Side-chain swaps in a minibinder against a bacterial PDZ domain-containing protein

The target was a PDZ domain-containing protein from Pseudomonadota.

Target sequence: MLRFGSPARPARPWLGMYTSEAEQRLVVSGLAKGAPADSAGVQLGDVVLEIAGERVSGLADMLRKVWRLGSAGVEIPLTVARDTDVTRLTVRSANRSDFLKKPQLQ

Starting binder: GSFAFASPEDLADFREFLKNMPAALLEQAERNRDGGPDATVTVEFTRPRNGETVTVTFAGEQMRDLDNPDVRESFERVARRLS

Folding the sequences together gives this model.
């Protein structure tokens, strides 16, 4: 079915956070500059532990837990291990297409 | 900031992996760009100390952004910072 006969999909929450899974750890390995995760204080090397208070078991699980919290604009509570501490952050998600379409003049 | 790793050896292995990750991810992202959360982009790294292969996995959904040069640069900058 083409778009005209189908329900519109809600925009998924997008964080601009690129997480790798290696040796049973979810590690923030890339951050789009100025995107929601970067702006909320997520740092490269953070180990993702929880989404909204729920332990994540892998990459697919992490993404599904983020997406079920709502649509773009929804706040995502994120718990990470950083250095020797656990840090709790709130990431205000965005619409990917709106963010990545903005030109950068530099 | 430092990574939360179980051992210094794990950190050293991860740093070495990151130095090469952006090129490997671009190669894999082209192959897997249309997947959902379960479609993966993987790279392999062999630890120099013991010959074990470490598989590092990203979701294809995340890697669609690698067509954006600012996103690619964020991966390359991580590798430089952690070396």
């Amino acid at each position: 079915m083409l778009r005209f006969g189908s329900p519109a999909r809600p925009a998924r929450p997008w964080l601009g956070m690129y997480t790798s899974e290696a040796e049973q750890r979810l590690v923030v390995s890339g951050l789009a500059k100025g995107a929601p995760a970067d702006s909320a204080g997520v740092q490269l090397g953070d180990v993702v532990l929880e989404i909204a208070g729920e332990r994540v078991s892998g990459l697919a699980d992490m993404l599904r837990k983020v997406w079920r919290l709502g649509s773009a604009g929804v706040e995502i509570p994120l718990t990470v291990a950083r250095d020797t501490d656990v840090t709790r952050l709130t990431v205000r998600s965005a619409n990917r297409s709106d963010f990545l379409k903005k030109p950068q003049l530099q | 900031g430092s990574f939360a790793f179980a051992s210094p050896e794990d950190l050293a292995d991860f740093r070495e992996f990151l130095k090469n990750m952006p090129a490997a991810l671009l190669e894999q992202a082209e192959r897997n760009r249309d997947g959902g959360p379960d479609a993966t982009v993987t790279v392999e790294f062999t630890r120099p100390r013991n010959g074990e292969t470490v598989t590092v996995t990203f979701a294809g959904e995340q890697m669609r952004d690698l067509d954006n040069p600012d996103v690619r640069e964020s991966f390359e900058r991580v590798a430089r910072r952690l070396s």

All structures and binding effects here came from computer prediction, so they are plausible estimates rather than measurements.

The first design, Phe3→Tyr/Gln62→Phe/Ser74→Tyr, was a predicted loss against the starting binder, which stayed the parent. Phe3 had no stable contact, but Gln62 had hydrogen-bonded to the backbone of target Met17, and Ser74 to that of target Leu31. Bulky rings may have disrupted those bonds, though the complex was too uncertain to tell.

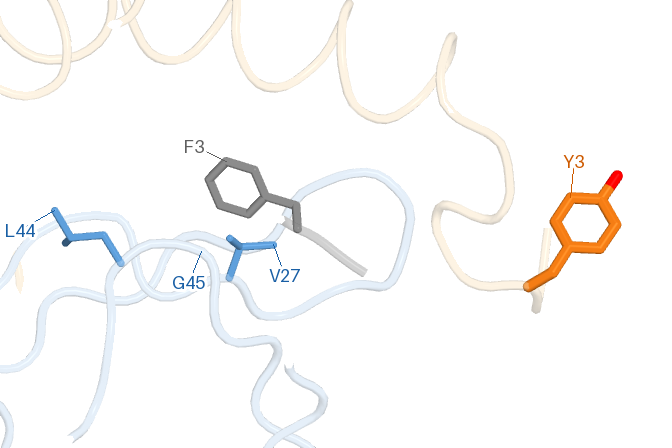
Phe3→Tyr overlaid on the parent's pose near target Val27, Leu44 and Gly45, with the old side chain gray, the new one orange and target residues blue. The close-ups each come from a single predicted structure, whose polar contacts are dashed; only those that persist from model to model count as bonds in the text.

Phe3→Tyr/Leu25→Phe/Pro37→Val gave a predicted gain and became the parent. Tyr3, in a loop, packed on target Leu49 and Val86, and Phe25, in the first helix, on target Tyr18, where neither old residue had made steady contact. Pro37 had rested on target Ala60, Leu63 and Trp67, whereas Val37 only grazed Trp67. The binder shifted, losing Ser74's bond to target Leu31 but bringing Phe5 onto target Val47 and Leu11 onto target Asp83, which also formed a salt bridge with binder Arg15. The new packing plausibly outweighed the old, but no single swap could be credited.

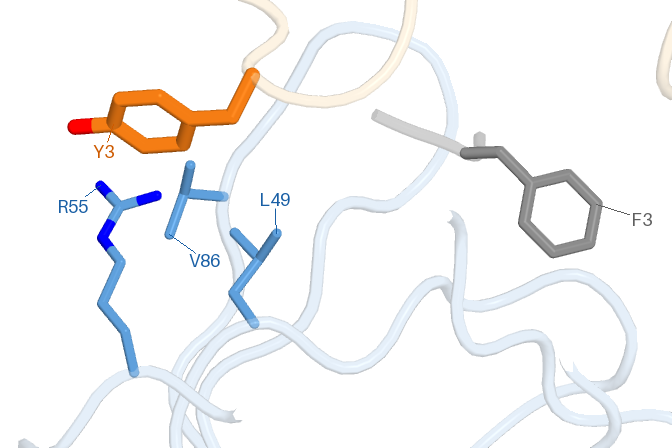
Phe3→Tyr near target Leu49, Arg55 and Val86, with the old binder overlaid on the new pose.

Leu18→Arg/Val56→Ile/Ser74→His was predicted to weaken binding and was dropped. Leu18, in the first helix, had packed on target Gly45, while Arg18 lay against target Leu44, an unpromising partner for a charge. Positions 56 and 74 only brushed the target before and after. Elsewhere, binder Phe58 gained packing on target Thr19 and Ser29, but binder Phe25 left target Tyr18. The cause could not be pinned on one swap.

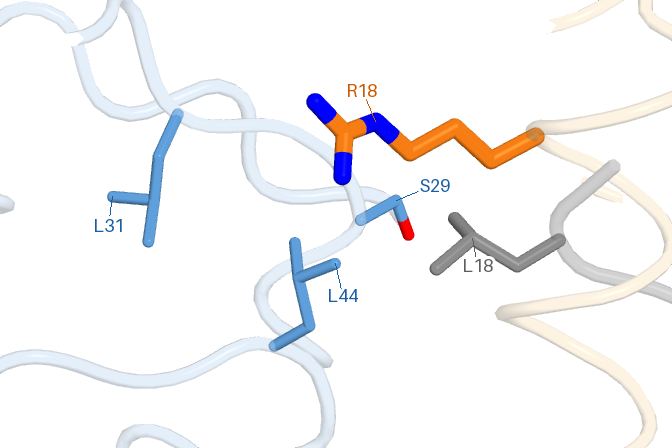
Leu18→Arg near target Ser29, Leu31 and Leu44, with the old binder overlaid on the new pose.

Val78→Gln on its own was predicted to strengthen binding, making it the next parent. From the third helix, valine had hardly reached target Leu44. Glutamine packed against it and hydrogen-bonded to the backbone of target Leu31, so the extra length probably helped. Binder Glu61 also gained a salt bridge with target Arg12 and binder Ser74 settled on target Ala32, while binder Gln62 lost a hydrogen bond to target Thr19.

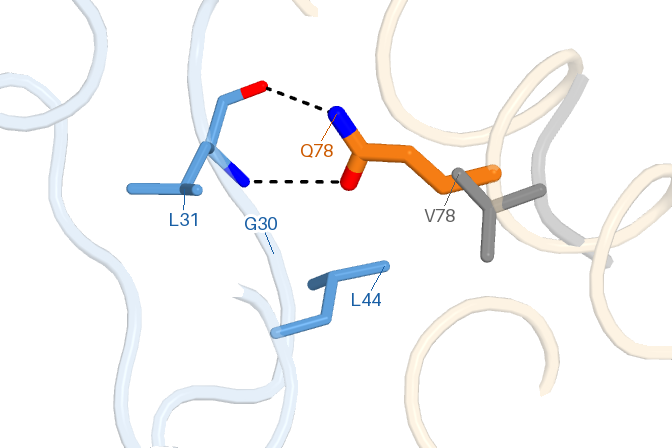
Val78→Gln with target Gly30, Leu31 and Leu44.

Ser74→Tyr, tried alone, brought a large predicted loss and was discarded. Serine, also in the third helix, had fitted against target Ala32 and hydrogen-bonded to the backbone of target Lys33. Tyrosine found no lasting contact. Binder Gln62 also lost its bond to target Met17, and binder Gln78 its packing on target Leu44. This spot seems to suit a small polar group that can approach the target's backbone, consistent with the earlier tyrosine and histidine designs.

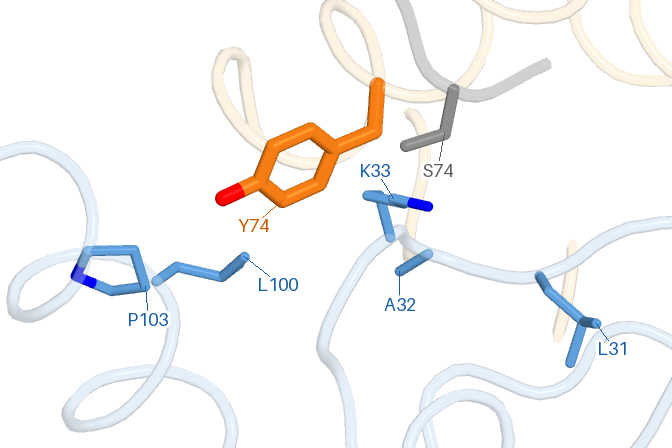
Ser74→Tyr with target Leu31, Ala32, Lys33, Leu100 and Pro103.

Phe14→Glu/Met21→Phe/Gln62→Glu was predicted to weaken binding sharply, so the parent stood. No reliable complex emerged. In the parent, Phe14 covered target Val27, Gly45 and Val47, Met21 touched target Ser29, and Gln62 bonded to the backbone of target Met17 and Thr19. A charge on that nonpolar patch could be costly, and glutamate lacks the amide NH with which glutamine donates hydrogen bonds. Either might have contributed.

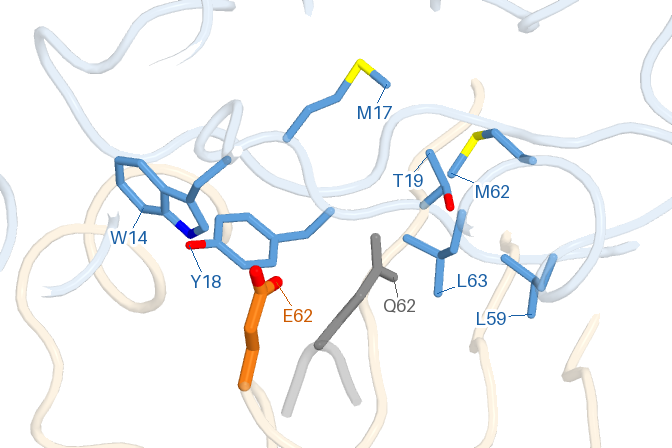
Gln62→Glu overlaid on the parent's pose, with target residues including Met17, Tyr18, Thr19 and Leu59.

With Phe25→Gln, the result was a large predicted loss, and phenylalanine was retained. Its ring had packed on target Tyr18, and with glutamine the binder could no longer be placed with confidence. Position 25 probably needs a hydrophobic side chain, whether for touching the target or for holding the first helix against the rest of the binder.

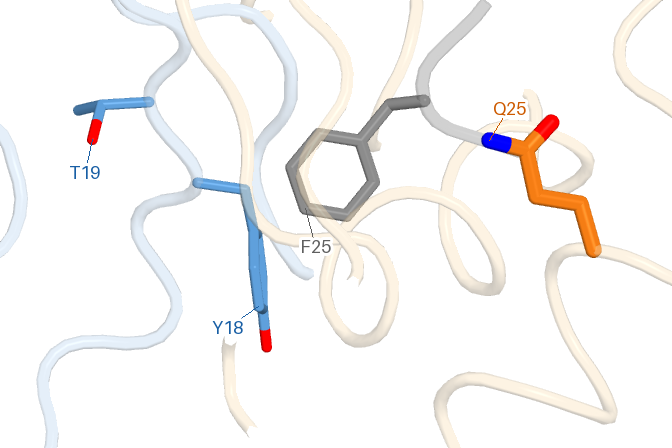
Phe25→Gln overlaid on the parent's pose near target Tyr18 and Thr19.

Phe14→Leu/Phe58→Asn/Pro69→Leu came out as a large predicted loss and was set aside. Leu14 kept target Val27 but not Gly45 or Val47. In the second strand, Phe58 had packed on target Ser20, whereas Asn58 merely skimmed that area. Leu69 reached target Leu105, a contact proline had lacked. However, binder Arg15 lost its salt bridge with target Asp83, and binder Glu52 came near the like charge of target Glu23. Removing both rings may have loosened the fit.

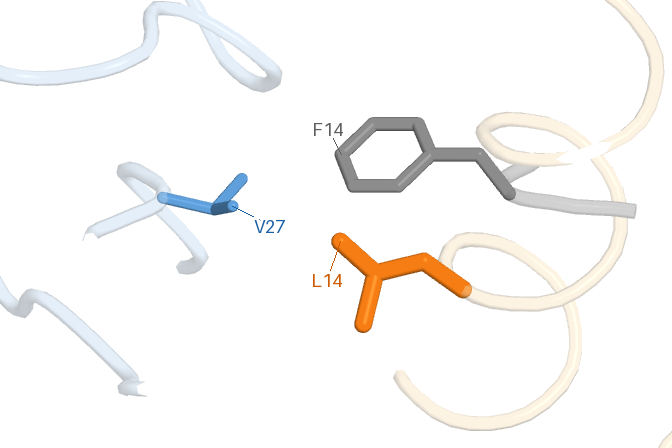
Phe14→Leu beside target Val27, with the old binder overlaid on the new pose.

Val54→Ala/Ala59→Pro/Glu61→Val was predicted to weaken binding greatly and was not kept. Val54 had packed on target Glu23 and Ala59 on target Leu59, while Glu61 had paired with target Arg12 and leaned on target Trp67. Valine cannot form that salt bridge, and proline may have strained the loop after the second strand. Without a trustworthy pose, both explanations remained guesses.

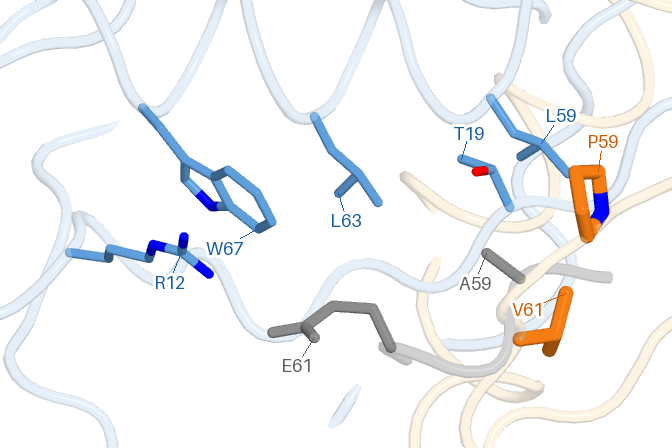
Glu61→Val and Ala59→Pro overlaid on the parent's pose, with target Arg12, Thr19, Leu59, Leu63 and Trp67.

Phe25→Ile/Val56→Ile/Gln78→Leu produced a predicted gain and took over as parent. Ile25 gave up the packing on target Tyr18 and only grazed target Ser29, and Ile56 touched the target as lightly as valine had. Leu78 traded glutamine's contacts with target Leu31 and Leu44 for packing on target Gly30. These local changes did not explain the gain well. It may have come from the first helix resettling, as binder Pro8 met target Thr84, binder Phe14 moved from target Gly45 and Val47 to Ala22, and binder Arg15 bonded to the backbone of target Gly45. Evidently neither a ring at 25 nor a hydrogen bond at 78 was indispensable.

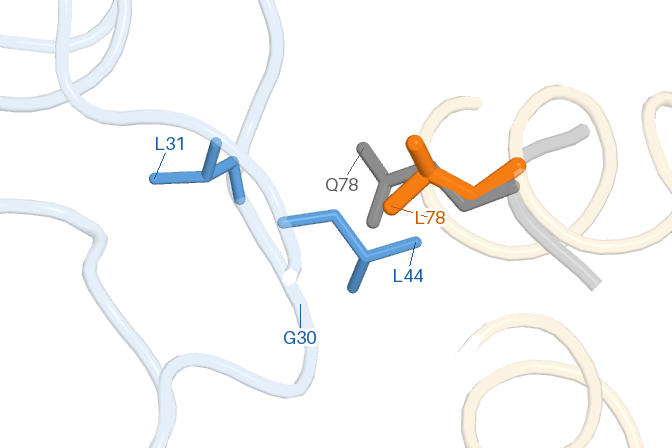
Gln78→Leu with target Gly30, Leu31 and Leu44.

Gln62→Phe by itself caused a large predicted loss, leaving the parent unchanged. From the second helix, glutamine had bonded to the backbone of target Thr19 and packed on target Leu59. Phenylalanine lay on target Tyr18 instead, and the binder shifted, undoing the recently gained contacts of its Pro8, Phe14 and Arg15. Binder Glu52 approached target Glu23 and binder Arg64 approached target Arg96, pairing like charges. Ring packing apparently could not replace a polar anchor on the target's strand.

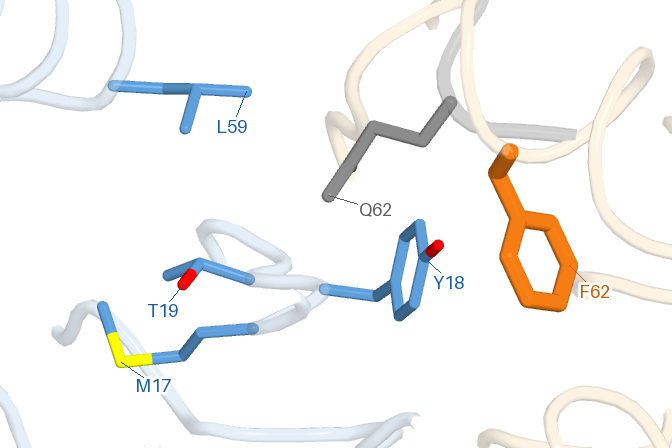
Gln62→Phe with target Met17, Tyr18, Thr19 and Leu59.

Ala4→Leu/Gln62→Phe/Asn68→Asp was also predicted to weaken binding severely and was rejected. Its pose was unreliable. In the parent's loops, Ala4 had nestled against target Arg25 and Val47, and Asn68 had packed on target Leu100 and bonded to its backbone. Since Phe62 was damaging alone, this said little about the other swaps.

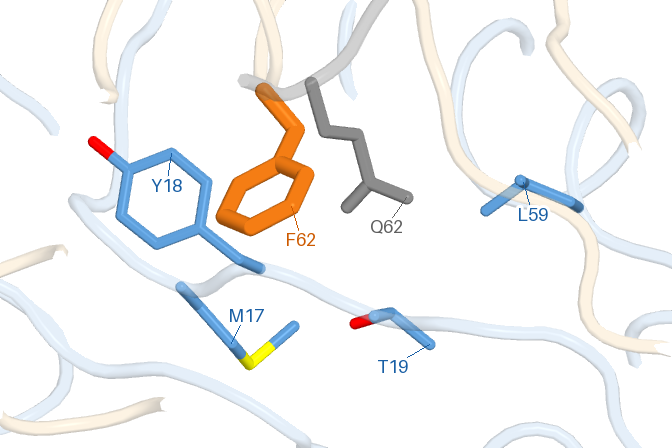
Gln62→Phe with target Met17, Tyr18, Thr19 and Leu59.

For Gln62→Phe/Ser74→Tyr/Phe75→Val, the predicted loss was large, and the parent held. No convincing binding position was found. The design removed the bonds from Gln62 and Ser74 to the target's backbone, along with the Phe75 ring that had covered target Tyr18 and Gly30. The first two swaps had each been harmful alone, so valine's share was unknown.

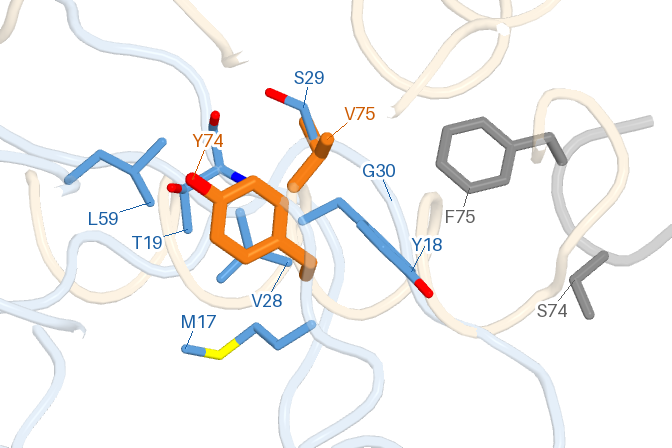
Ser74→Tyr and Phe75→Val overlaid on the parent's pose, with target residues including Tyr18, Ser29 and Gly30.

Ala4→Leu/Pro22→Val/Gln62→Phe led to a large predicted loss and went no further. Besides changing Ala4 and Gln62, it replaced a proline that had packed on target Leu44. The complex was too uncertain to read new contacts from, and Phe62 could have accounted for the outcome.

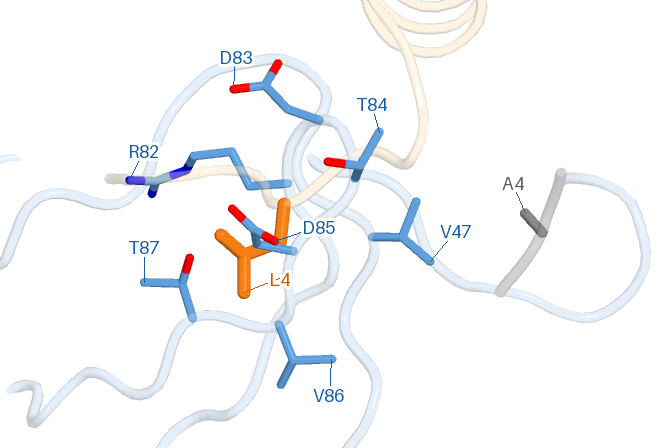
Ala4→Leu overlaid on the parent's pose near target Val47 and the stretch from Arg82 to Thr87.

Pro22→Val alone was predicted to weaken binding substantially, so proline stayed. Valine made no steady contact in place of proline's packing on target Leu44. Although binder Leu78 picked up that leucine, binder Pro8, Phe14 and Arg15 lost their contacts with target Thr84, Ala22 and the Gly45 backbone, respectively. Proline restricts backbone geometry, so it may have been shaping the first helix as well as touching the target.

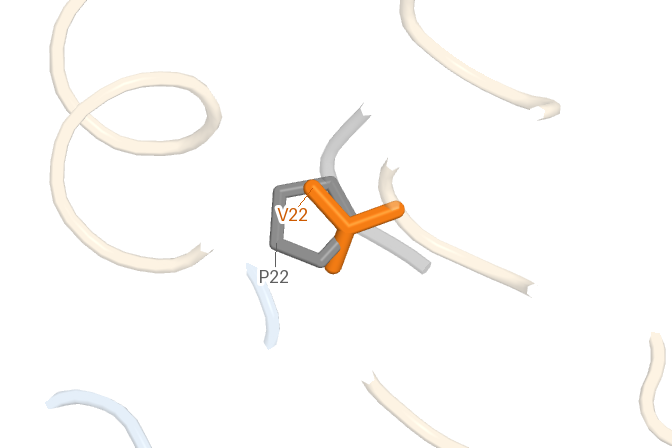
Pro22→Val with the old binder overlaid on the new pose and no target residue close enough to draw.

Gln62→Phe/Leu66→Ala/Asn68→Asp gave a large predicted loss and was not adopted. Phe62 again exchanged the bond to target Thr19 for packing on target Tyr18, and Asp68 only brushed target Leu100, without asparagine's hydrogen bond. Position 66 had no steady target contact either way. The binder shifted and lost the same first-helix contacts as with Phe62 alone. A new salt bridge from binder Asp10 to target Arg25 evidently did not compensate.

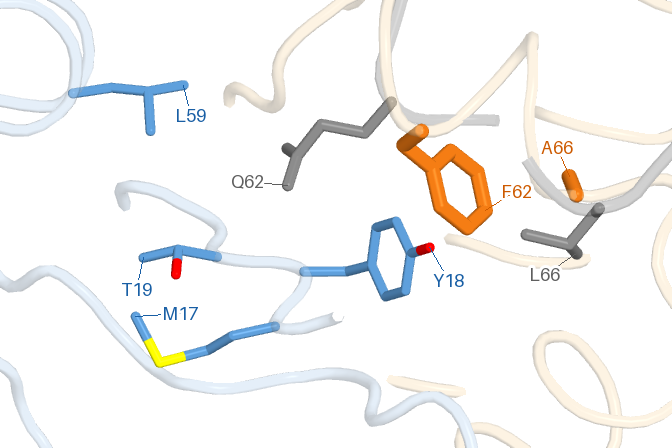
Gln62→Phe and Leu66→Ala with target Met17, Tyr18, Thr19 and Leu59.

The best design overall was therefore the one from the tenth trial, carrying Phe3→Tyr/Leu25→Ile/Pro37→Val/Val56→Ile/Val78→Leu relative to the start. It was predicted to bind far better than the starting binder, with a confidently modelled interface.

Final binder: GSYAFASPEDLADFREFLKNMPAAILEQAERNRDGGVDATVTVEFTRPRNGETVTITFAGEQMRDLDNPDVRESFERLARRLS

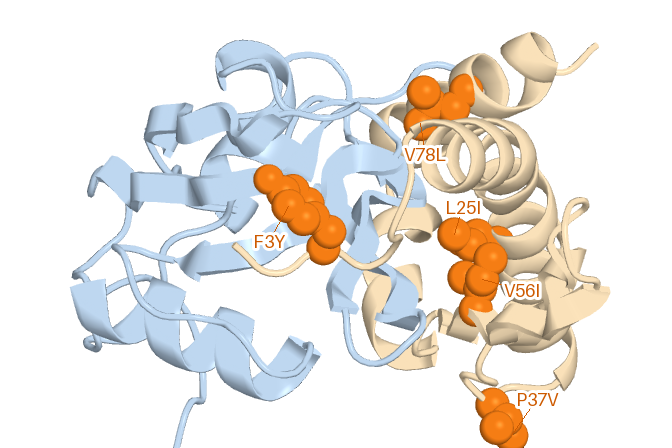
The whole final complex, with the target pale blue, the binder pale orange and side chains that differ from the start as orange spheres.

For this target, the predictions favor a broad nonpolar contact held in place by bonds to the target's backbone. Binder Phe58, Val71 and Phe75 gathered on target Tyr18, binder Phe14 and Leu18 covered target Val27, and binder Tyr3 reached target Ala81 and Val86. Binder Thr57 paired backbone to backbone with target Glu21. Salt bridges joined binder Arg15 to target Asp46 and Asp83, binder Arg47 to target Glu23, and binder Asp65 to target Arg96. These contacts appeared in the final model but were not tested individually.

The single swaps gave firmer guidance. On the binder, the predictions favor a hydrogen-bonding glutamine at 62, a small polar serine at 74, proline at 22 and a hydrophobic residue at 25. At 78 they favor more reach than valine offers, with leucine supported only in combination. They argue against bulky rings at 62 or 74, glutamine at 25 and valine at 22, and more tentatively against charges at 14 or 18 and against giving up the rings at 14 and 58.